Researcher: The target is OBP6 from Episyrphus balteatus: MKKYTIVFFVVLINTLSNAATVPDRDALLKFVRAAIDDCYEDDAKTIKVEATGAAFESLITSDPNPPRATKCMRFCVMKSHNLYNEDNTLNIKQVQELFKHVYPEIMDETKLNIVGETTEQCVSHSATVEDRCEKSHDIAMCMITKLAQRGIDIKQI

The starting minibinder is: MRSKFAQKYAKKLIKRIKKKSPKDAFFILLLQIFFINAEIANTPEEKKEKEERRKVVIEEMYALPKSLQ

Here is the predicted structure of the unmutated complex.
Amino acid sequence: MKKYTIVFFVVLINTLSNAATVPDRDALLKFVRAAIDDCYEDDAKTIKVEATGAAFESLITSDPNPPRATKCMRFCVMKSHNLYNEDNTLNIKQVQELFKHVYPEIMDETKLNIVGETTEQCVSHSATVEDRCEKSHDIAMCMITKLAQRGIDIKQI
Amino acid sequence: MRSKFAQKYAKKLIKRIKKKSPKDAFFILLLQIFFINAEIANTPEEKKEKEERRKVVIEEMYALPKSLQ
């Protein structure tokens, strides 16, 4: 009886810990909302990007065909990390500096050059995409795929 | 609960992010998800390890909320 009570209690504690992760999505969403404040889908600033729970869930699952709201949120997150020029074009040097800043143990000169070359290729491949949200998504997917193929493996810290 | 593989991965990941601002930590974790999801995993073992790493990253994201406030 007491042995099974202890096992049941341990299972219950683990369930409560998982419940904490579910409620804490609101805290992450609040952070994302603050980080993307003053971000718009258009140059005229008529369509403000909104951080919704559904868009955030799709963002963290890396859905290969995410809804537009998720693509716009990703653009705004990247913009909040100073990756874009004033004209909302992607700044290749800032992308290299971001990789150097967040992955200093991995990034040497050769790998930073690969990051730069890959960014240039992905920007070129997406040059005809006019919508900033769709373009940002195309570039991000292109970068992830090509960097992995070229041996940039940030999971091996 | 975590395999030995996942424990080794989590230790390295946590070491990387613990000196970072909450904003940088979140972005590192987001990039990790992007790279993991782009991996090609052909064998059952590769698929298991990929999913274990993904779960670790997600768990660390949810551990950030206090740091982000």

Modeller: All structures and binding effects here are computed predictions, with no measurements behind them.

Researcher: What happens with Ile33Tyr and Arg53Asp in the binder?

Modeller: The modelled interface deteriorates sharply, leaving no reliable placement. Ile33, in helix 2, only grazes target Ile60 and Ser62, and Arg53, in helix 3, grazes target Lys155. Tyrosine's bulk or the charge reversal could be responsible.

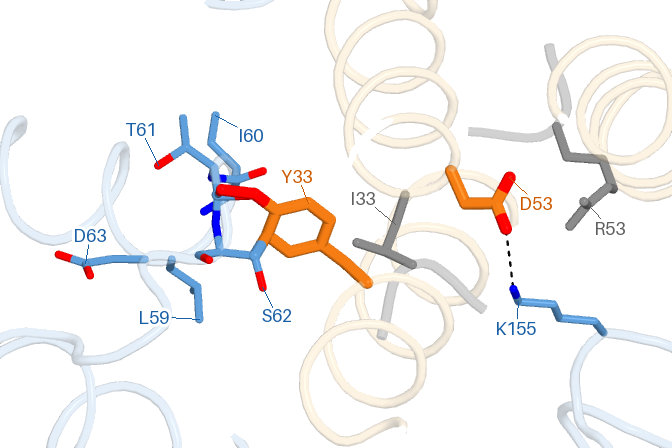
Ile33Tyr and Arg53Asp near target Ile60, Ser62 and Lys155, with old side chains gray, new ones orange and target residues blue. Throughout, dashed lines are the polar contacts of just the one model drawn; only those that persist from model to model count as bonds in the text.

Researcher: And Arg54Ile with Met61Arg, both in helix 3?

Modeller: This candidate scores far below the starting design, which remains the template, and its position is uncertain. Arg54 brushes target Ile60 and Thr61, while Met61 rests against that same isoleucine. A charge may suit this nonpolar contact poorly.

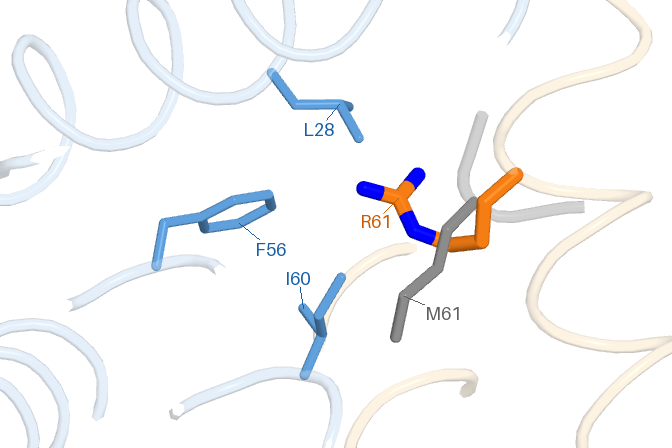
Met61Arg overlaid on the template's pose, near target Leu28, Phe56 and Ile60.

Researcher: What about Ile28Met and Ala38Arg in helix 2?

Modeller: It also scores far below, with no dependable binding arrangement. In the template, Ile28 meets target Val102 and Ala38 meets target Ile144. A long, charged arginine may not fit where a methyl group sits.

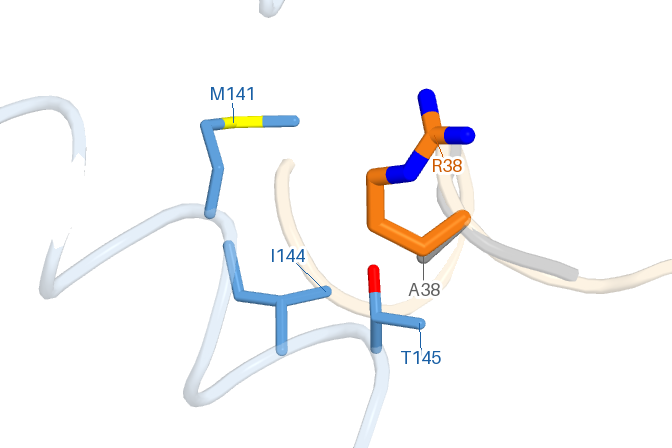
Ala38Arg overlaid on the template's pose, near target Met141, Ile144 and Thr145.

Researcher: How does Asn37Glu fare?

Modeller: It scores level with the template and is not kept. Asn37, in helix 2, hydrogen-bonds to target Ser62 and the backbone of target Thr61. Glutamate only leans on the serine, so those bonds seem dispensable, or offset by new contacts elsewhere.

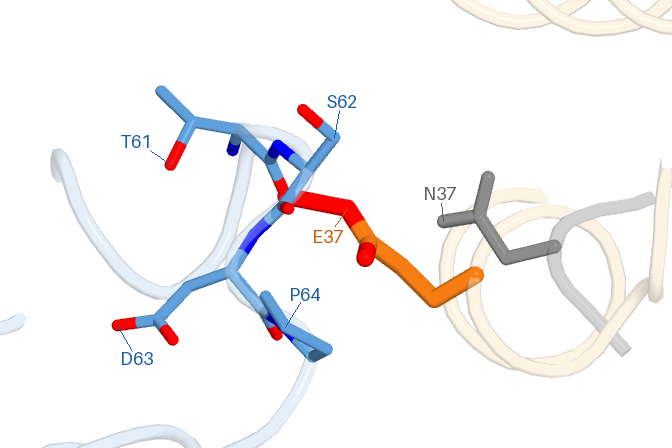
Asn37Glu beside target Thr61 and Ser62.

Researcher: What do Lys20Glu and Leu31Glu do?

Modeller: The modelled interface deteriorates severely, and no clear pose emerges. Loop residue Lys20 skims target His101, and Leu31, in helix 2, skims target Val102 and Tyr103. Stripping water from a glutamate in those hydrophobic surroundings could be costly.

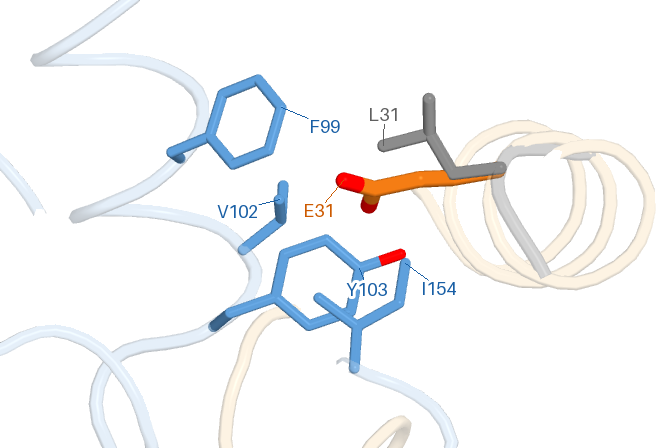
Leu31Glu overlaid on the template's pose, near target Phe99, Val102, Tyr103 and Ile154.

Researcher: And Ile36Thr with Leu64Tyr?

Modeller: The modelled interface improves, and this becomes the template. Neither position, in helices 2 and 3 respectively, touches the target consistently before or after. Elsewhere, binder Leu13, Leu31 and Phe34 gain contacts with target Ile157, Ile154 and Leu59, while some others lapse. Any benefit looks indirect.

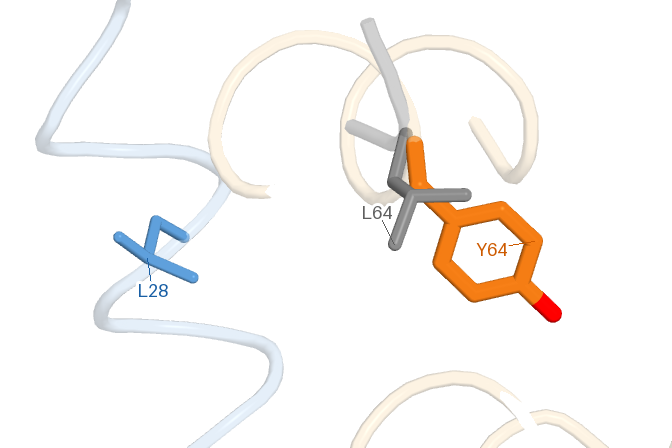
Leu64Tyr near target Leu28.

Researcher: How about Ile33Pro and Gln69Asn?

Modeller: That scores far below the new template. Ile33 grazes target Ile60, whereas proline reaches target Ser62 and Ile144 as the binder shifts and loses other contacts. The terminal residue 69 stays unengaged. Proline lacks a backbone hydrogen-bond donor and may distort helix 2.

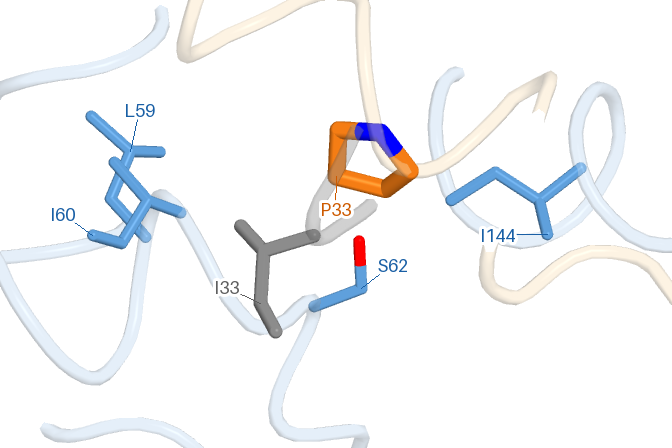
Ile33Pro near target Ile60, Ser62 and Ile144, with the old binder overlaid on the new pose.

Researcher: What follows from Leu31Ile and Tyr62Phe?

Modeller: The modelled interface deteriorates, and the binder moves. Leu31 nestles against target Phe99, Tyr103 and Ile154, but isoleucine, branching nearer the backbone, only brushes the tyrosine. In helix 3, Phe62 keeps much of Tyr62's packing but lacks the hydroxyl that bonds to target Glu57. Either loss could matter.

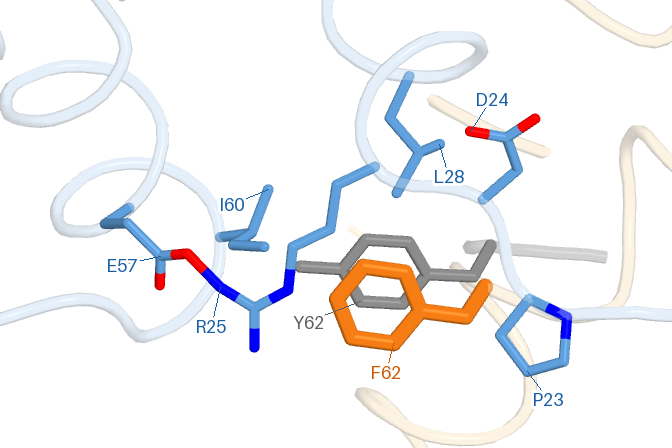
Tyr62Phe among target Pro23, Arg25, Leu28, Glu57 and Ile60.

Researcher: And Leu13Met with Phe27Asn?

Modeller: The candidate falls far below the template, in an altered pose. In helix 1, Met13 loses leucine's contact with target Ile157. In helix 2, Asn27 still touches target His81 and bonds to target Ser80, but gives up target Leu98. A hydrogen bond may be poor compensation for an aromatic ring here.

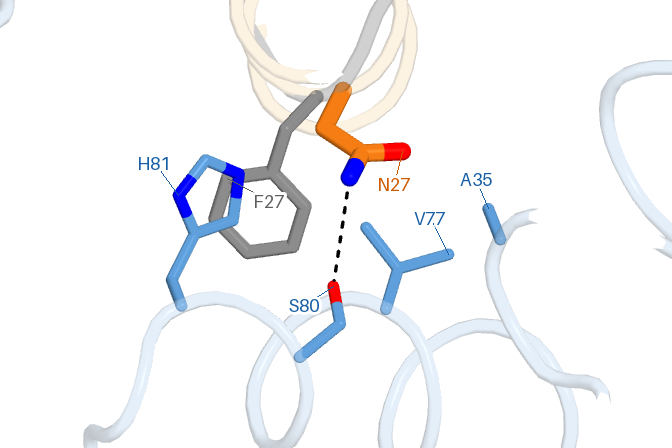
Phe27Asn near target Ser80 and His81, with the old binder overlaid on the new pose.

Researcher: What about Arg16Gln and Pro65Asp?

Modeller: Together they score below the template. Arg16, in helix 1, forms a salt bridge with target Glu105, lies against target Tyr103 and Ile157, and bonds to the backbone of target Val102. Neutral glutamine keeps only the backbone bond. In helix 3, Asp65 trades target Leu28 for Phe31, putting charge on a nonpolar surface. Both changes may contribute.

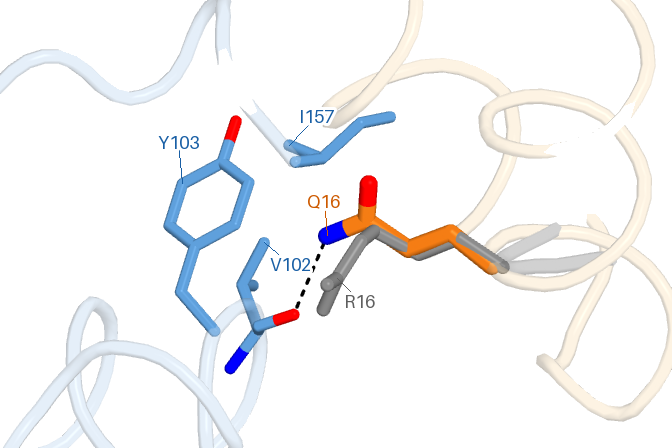
Arg16Gln near target Val102, Tyr103 and Ile157, with the old binder overlaid on the new pose.

Researcher: How do Arg16Glu and Phe35Val compare?

Modeller: The modelled interface deteriorates. Glu16 holds none of arginine's contacts, possibly repelled by target Glu105. In helix 2, Phe35 spans target Leu147 and Ile154, while the smaller valine reaches only the latter.

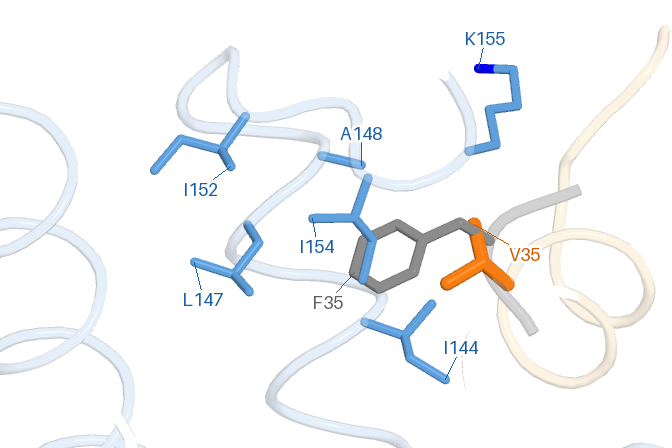
Phe35Val near target Ile144, Leu147 and Ile154.

Researcher: And Leu13Phe with Leu68Met?

Modeller: This scores far below the template, and the binder repositions. Leu13 touches target Ile157, and Leu68, in the tail, touches target Phe31. Neither replacement maintains a contact. Both are hydrophobic, so shape may be the difficulty.

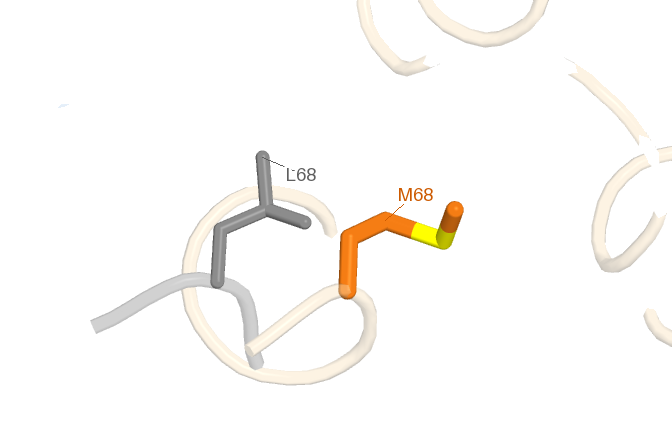
Leu68Met with the old binder overlaid on the new pose, and no target residue close enough to draw.

Researcher: What happens when Asn37Glu accompanies Met61Phe?

Modeller: The modelled interface improves, and both mutations enter the template. Glu37 again gives up asparagine's hydrogen bonds. Where Met61 touches only target Ile60, phenylalanine's broad ring also covers target Leu28 and Phe31. Since Asn37Glu alone is neutral in the earlier template, this wider packing is the likelier cause.

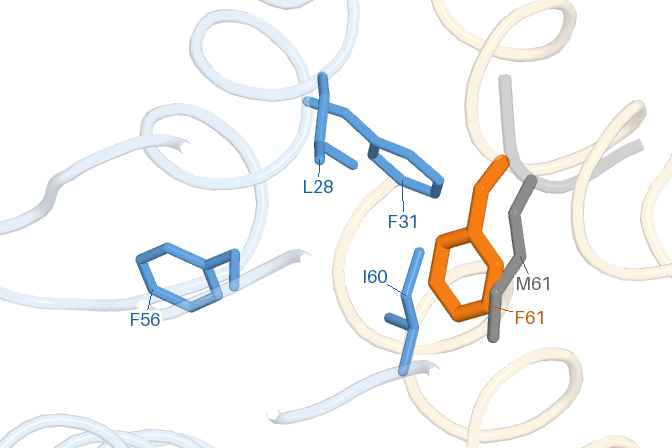
Met61Phe among target Leu28, Phe31, Phe56 and Ile60.

Researcher: What about Thr36Trp and Tyr64Leu?

Modeller: The candidate scores far below the template and cannot be placed reliably. In this template, Thr36 skims target Lys155 and Tyr64 rests on target Phe31. The starting design tolerates Leu64, so crowding by tryptophan is plausible, though the mutations are not separated.

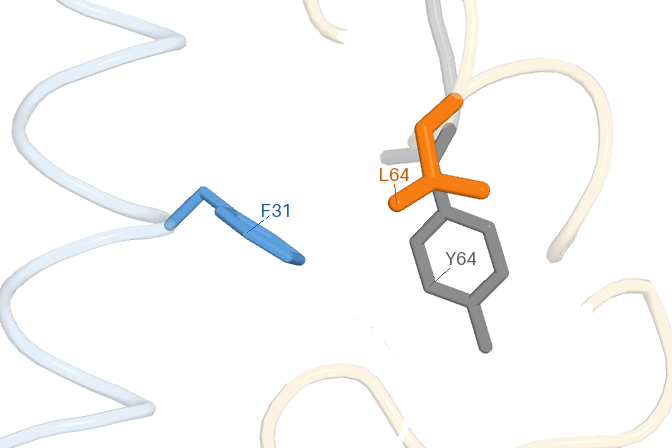
Tyr64Leu near target Phe31.

Researcher: And Phe34Asp, in helix 2?

Modeller: The modelled interface improves greatly, making this the template. Phe34 lies against target Ser62, Arg74 and Ile144. Aspartate keeps the Ile144 contact, hydrogen-bonds to Ser62 and forms a salt bridge with Arg74. It apparently satisfies polar groups that the ring merely covers. Neighbouring binder Ile33 also settles against target Thr61 and Ser62.

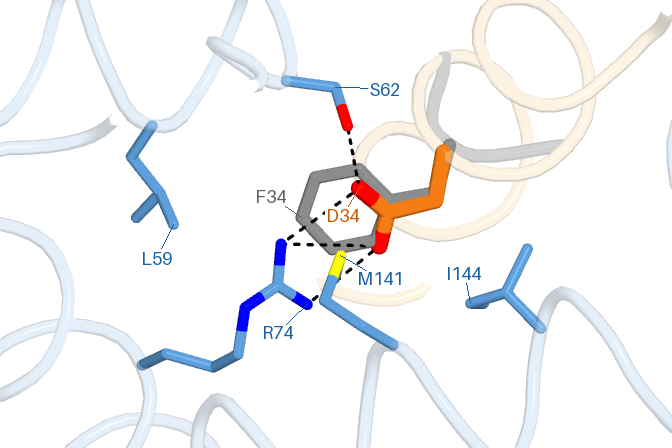
Phe34Asp among target Ser62, Arg74 and Ile144.

Researcher: What do Lys18Glu and Val57Ile do?

Modeller: The modelled interface is essentially unchanged, and the template stays. These positions, in helices 1 and 3, make no lasting target contact in either form, which probably explains why even a charge reversal is tolerated.

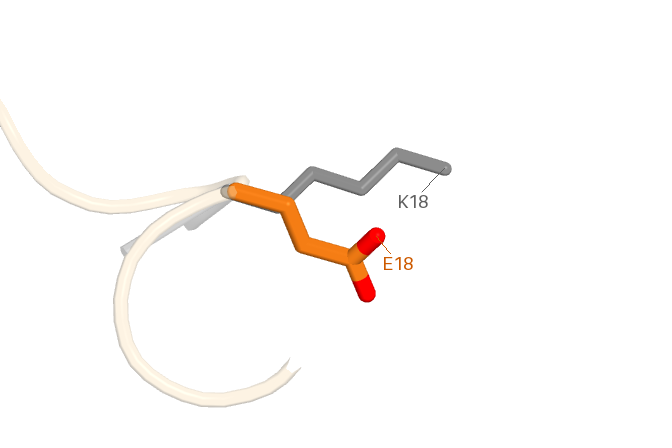
Lys18Glu, with no target residue close enough to draw.

Researcher: How about Leu31Tyr and Gln32Val in helix 2?

Modeller: They score far below the template, without a trustworthy pose. Leu31 fits against target Phe99 and Tyr103, where tyrosine may be too large. Gln32 touches target Ile157 and hydrogen-bonds to target Tyr103 and the Ile154 backbone, bonds that valine's side chain cannot make.

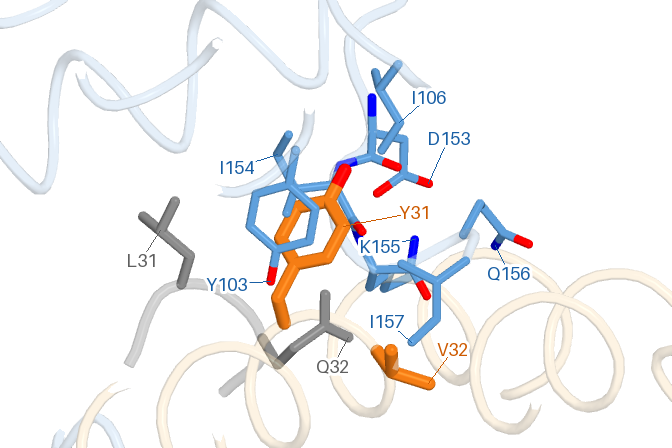
Leu31Tyr and Gln32Val overlaid on the template's pose, near target Tyr103, Ile154 and Ile157.

Researcher: And Phe61Leu with Tyr62Lys?

Modeller: The modelled interface deteriorates. Both positions still touch target Ile60, but Leu61 loses target Phe31, and Lys62 loses target Pro23, Asp24 and Leu28. Lysine's new salt bridge with target Glu57 apparently cannot make up for the two rings.

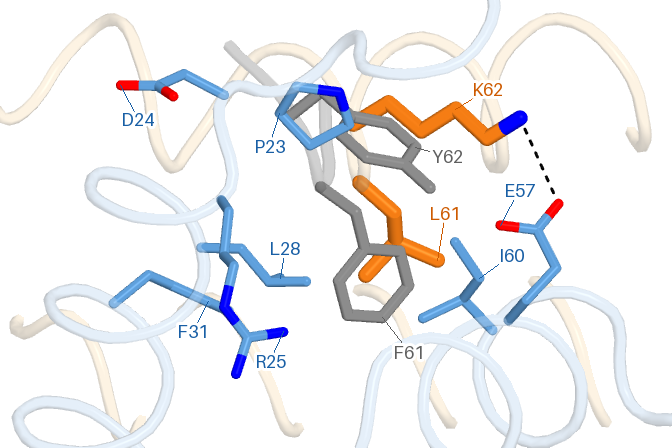
Phe61Leu and Tyr62Lys near target Leu28, Phe31, Glu57 and Ile60.

Researcher: What does Ile28Ala do?

Modeller: It scores about even with the template and is not adopted. Alanine trades packing on target Val102 for Tyr103 and keeps the backbone hydrogen bond to that tyrosine. Binder Lys20 picks up the valine, so isoleucine's bulk seems unnecessary.

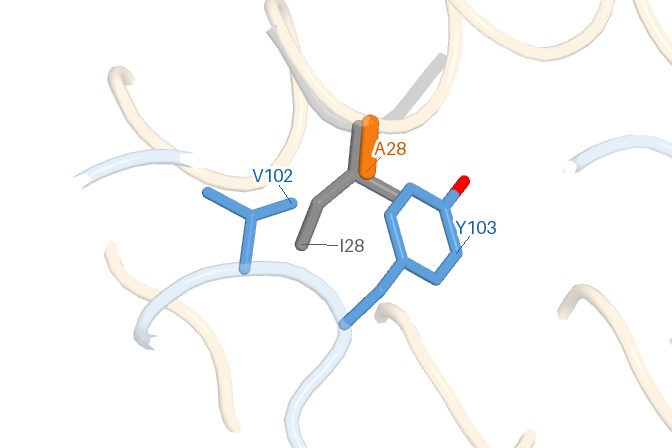
Ile28Ala beside target Val102 and Tyr103.

Researcher: Which design is best overall?

Modeller: The one carrying Phe34Asp, Ile36Thr, Asn37Glu, Met61Phe and Leu64Tyr. It scores far above the start, with a confidently predicted interface: MRSKFAQKYAKKLIKRIKKKSPKDAFFILLLQIDFTEAEIANTPEEKKEKEERRKVVIEEFYAYPKSLQ

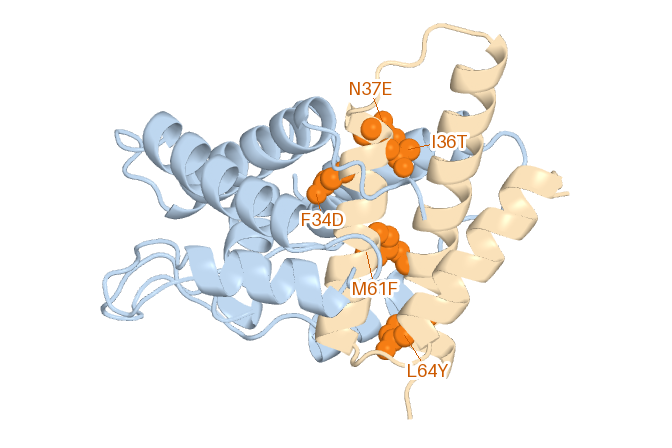
The final complex, with the target pale blue, the binder pale orange and side chains that differ from the start as orange spheres.

Researcher: What does this target want from a binder?

Modeller: The predictions favor a largely hydrophobic helix 2 with well-placed polar groups. The clearest preference is aspartate at binder position 34, pairing with target Arg74 and Ser62. Around it, Phe26 covers target Phe31 and Val32, Phe27 meets target His81 and Leu98, Leu31 fits target Phe99 and Tyr103, and Phe35 reaches target Leu147 and Ile154. Gln32 supplies hydrogen bonds.

On the flanks, they favor aromatic rings at binder positions 61 and 62, over target Leu28, Phe31 and Ile60, leucine at 13 against target Ile157, and arginine at 16 opposite target Glu105. Binder positions 18, 28, 37 and 57 tolerate some change.

They disfavor proline within helix 2, bulky replacements at 31, 33, 36 or 38, smaller side chains at 27 or 35, and charge on the hydrophobic patches. Those warnings come from paired mutations, so each individual cause remains an inference.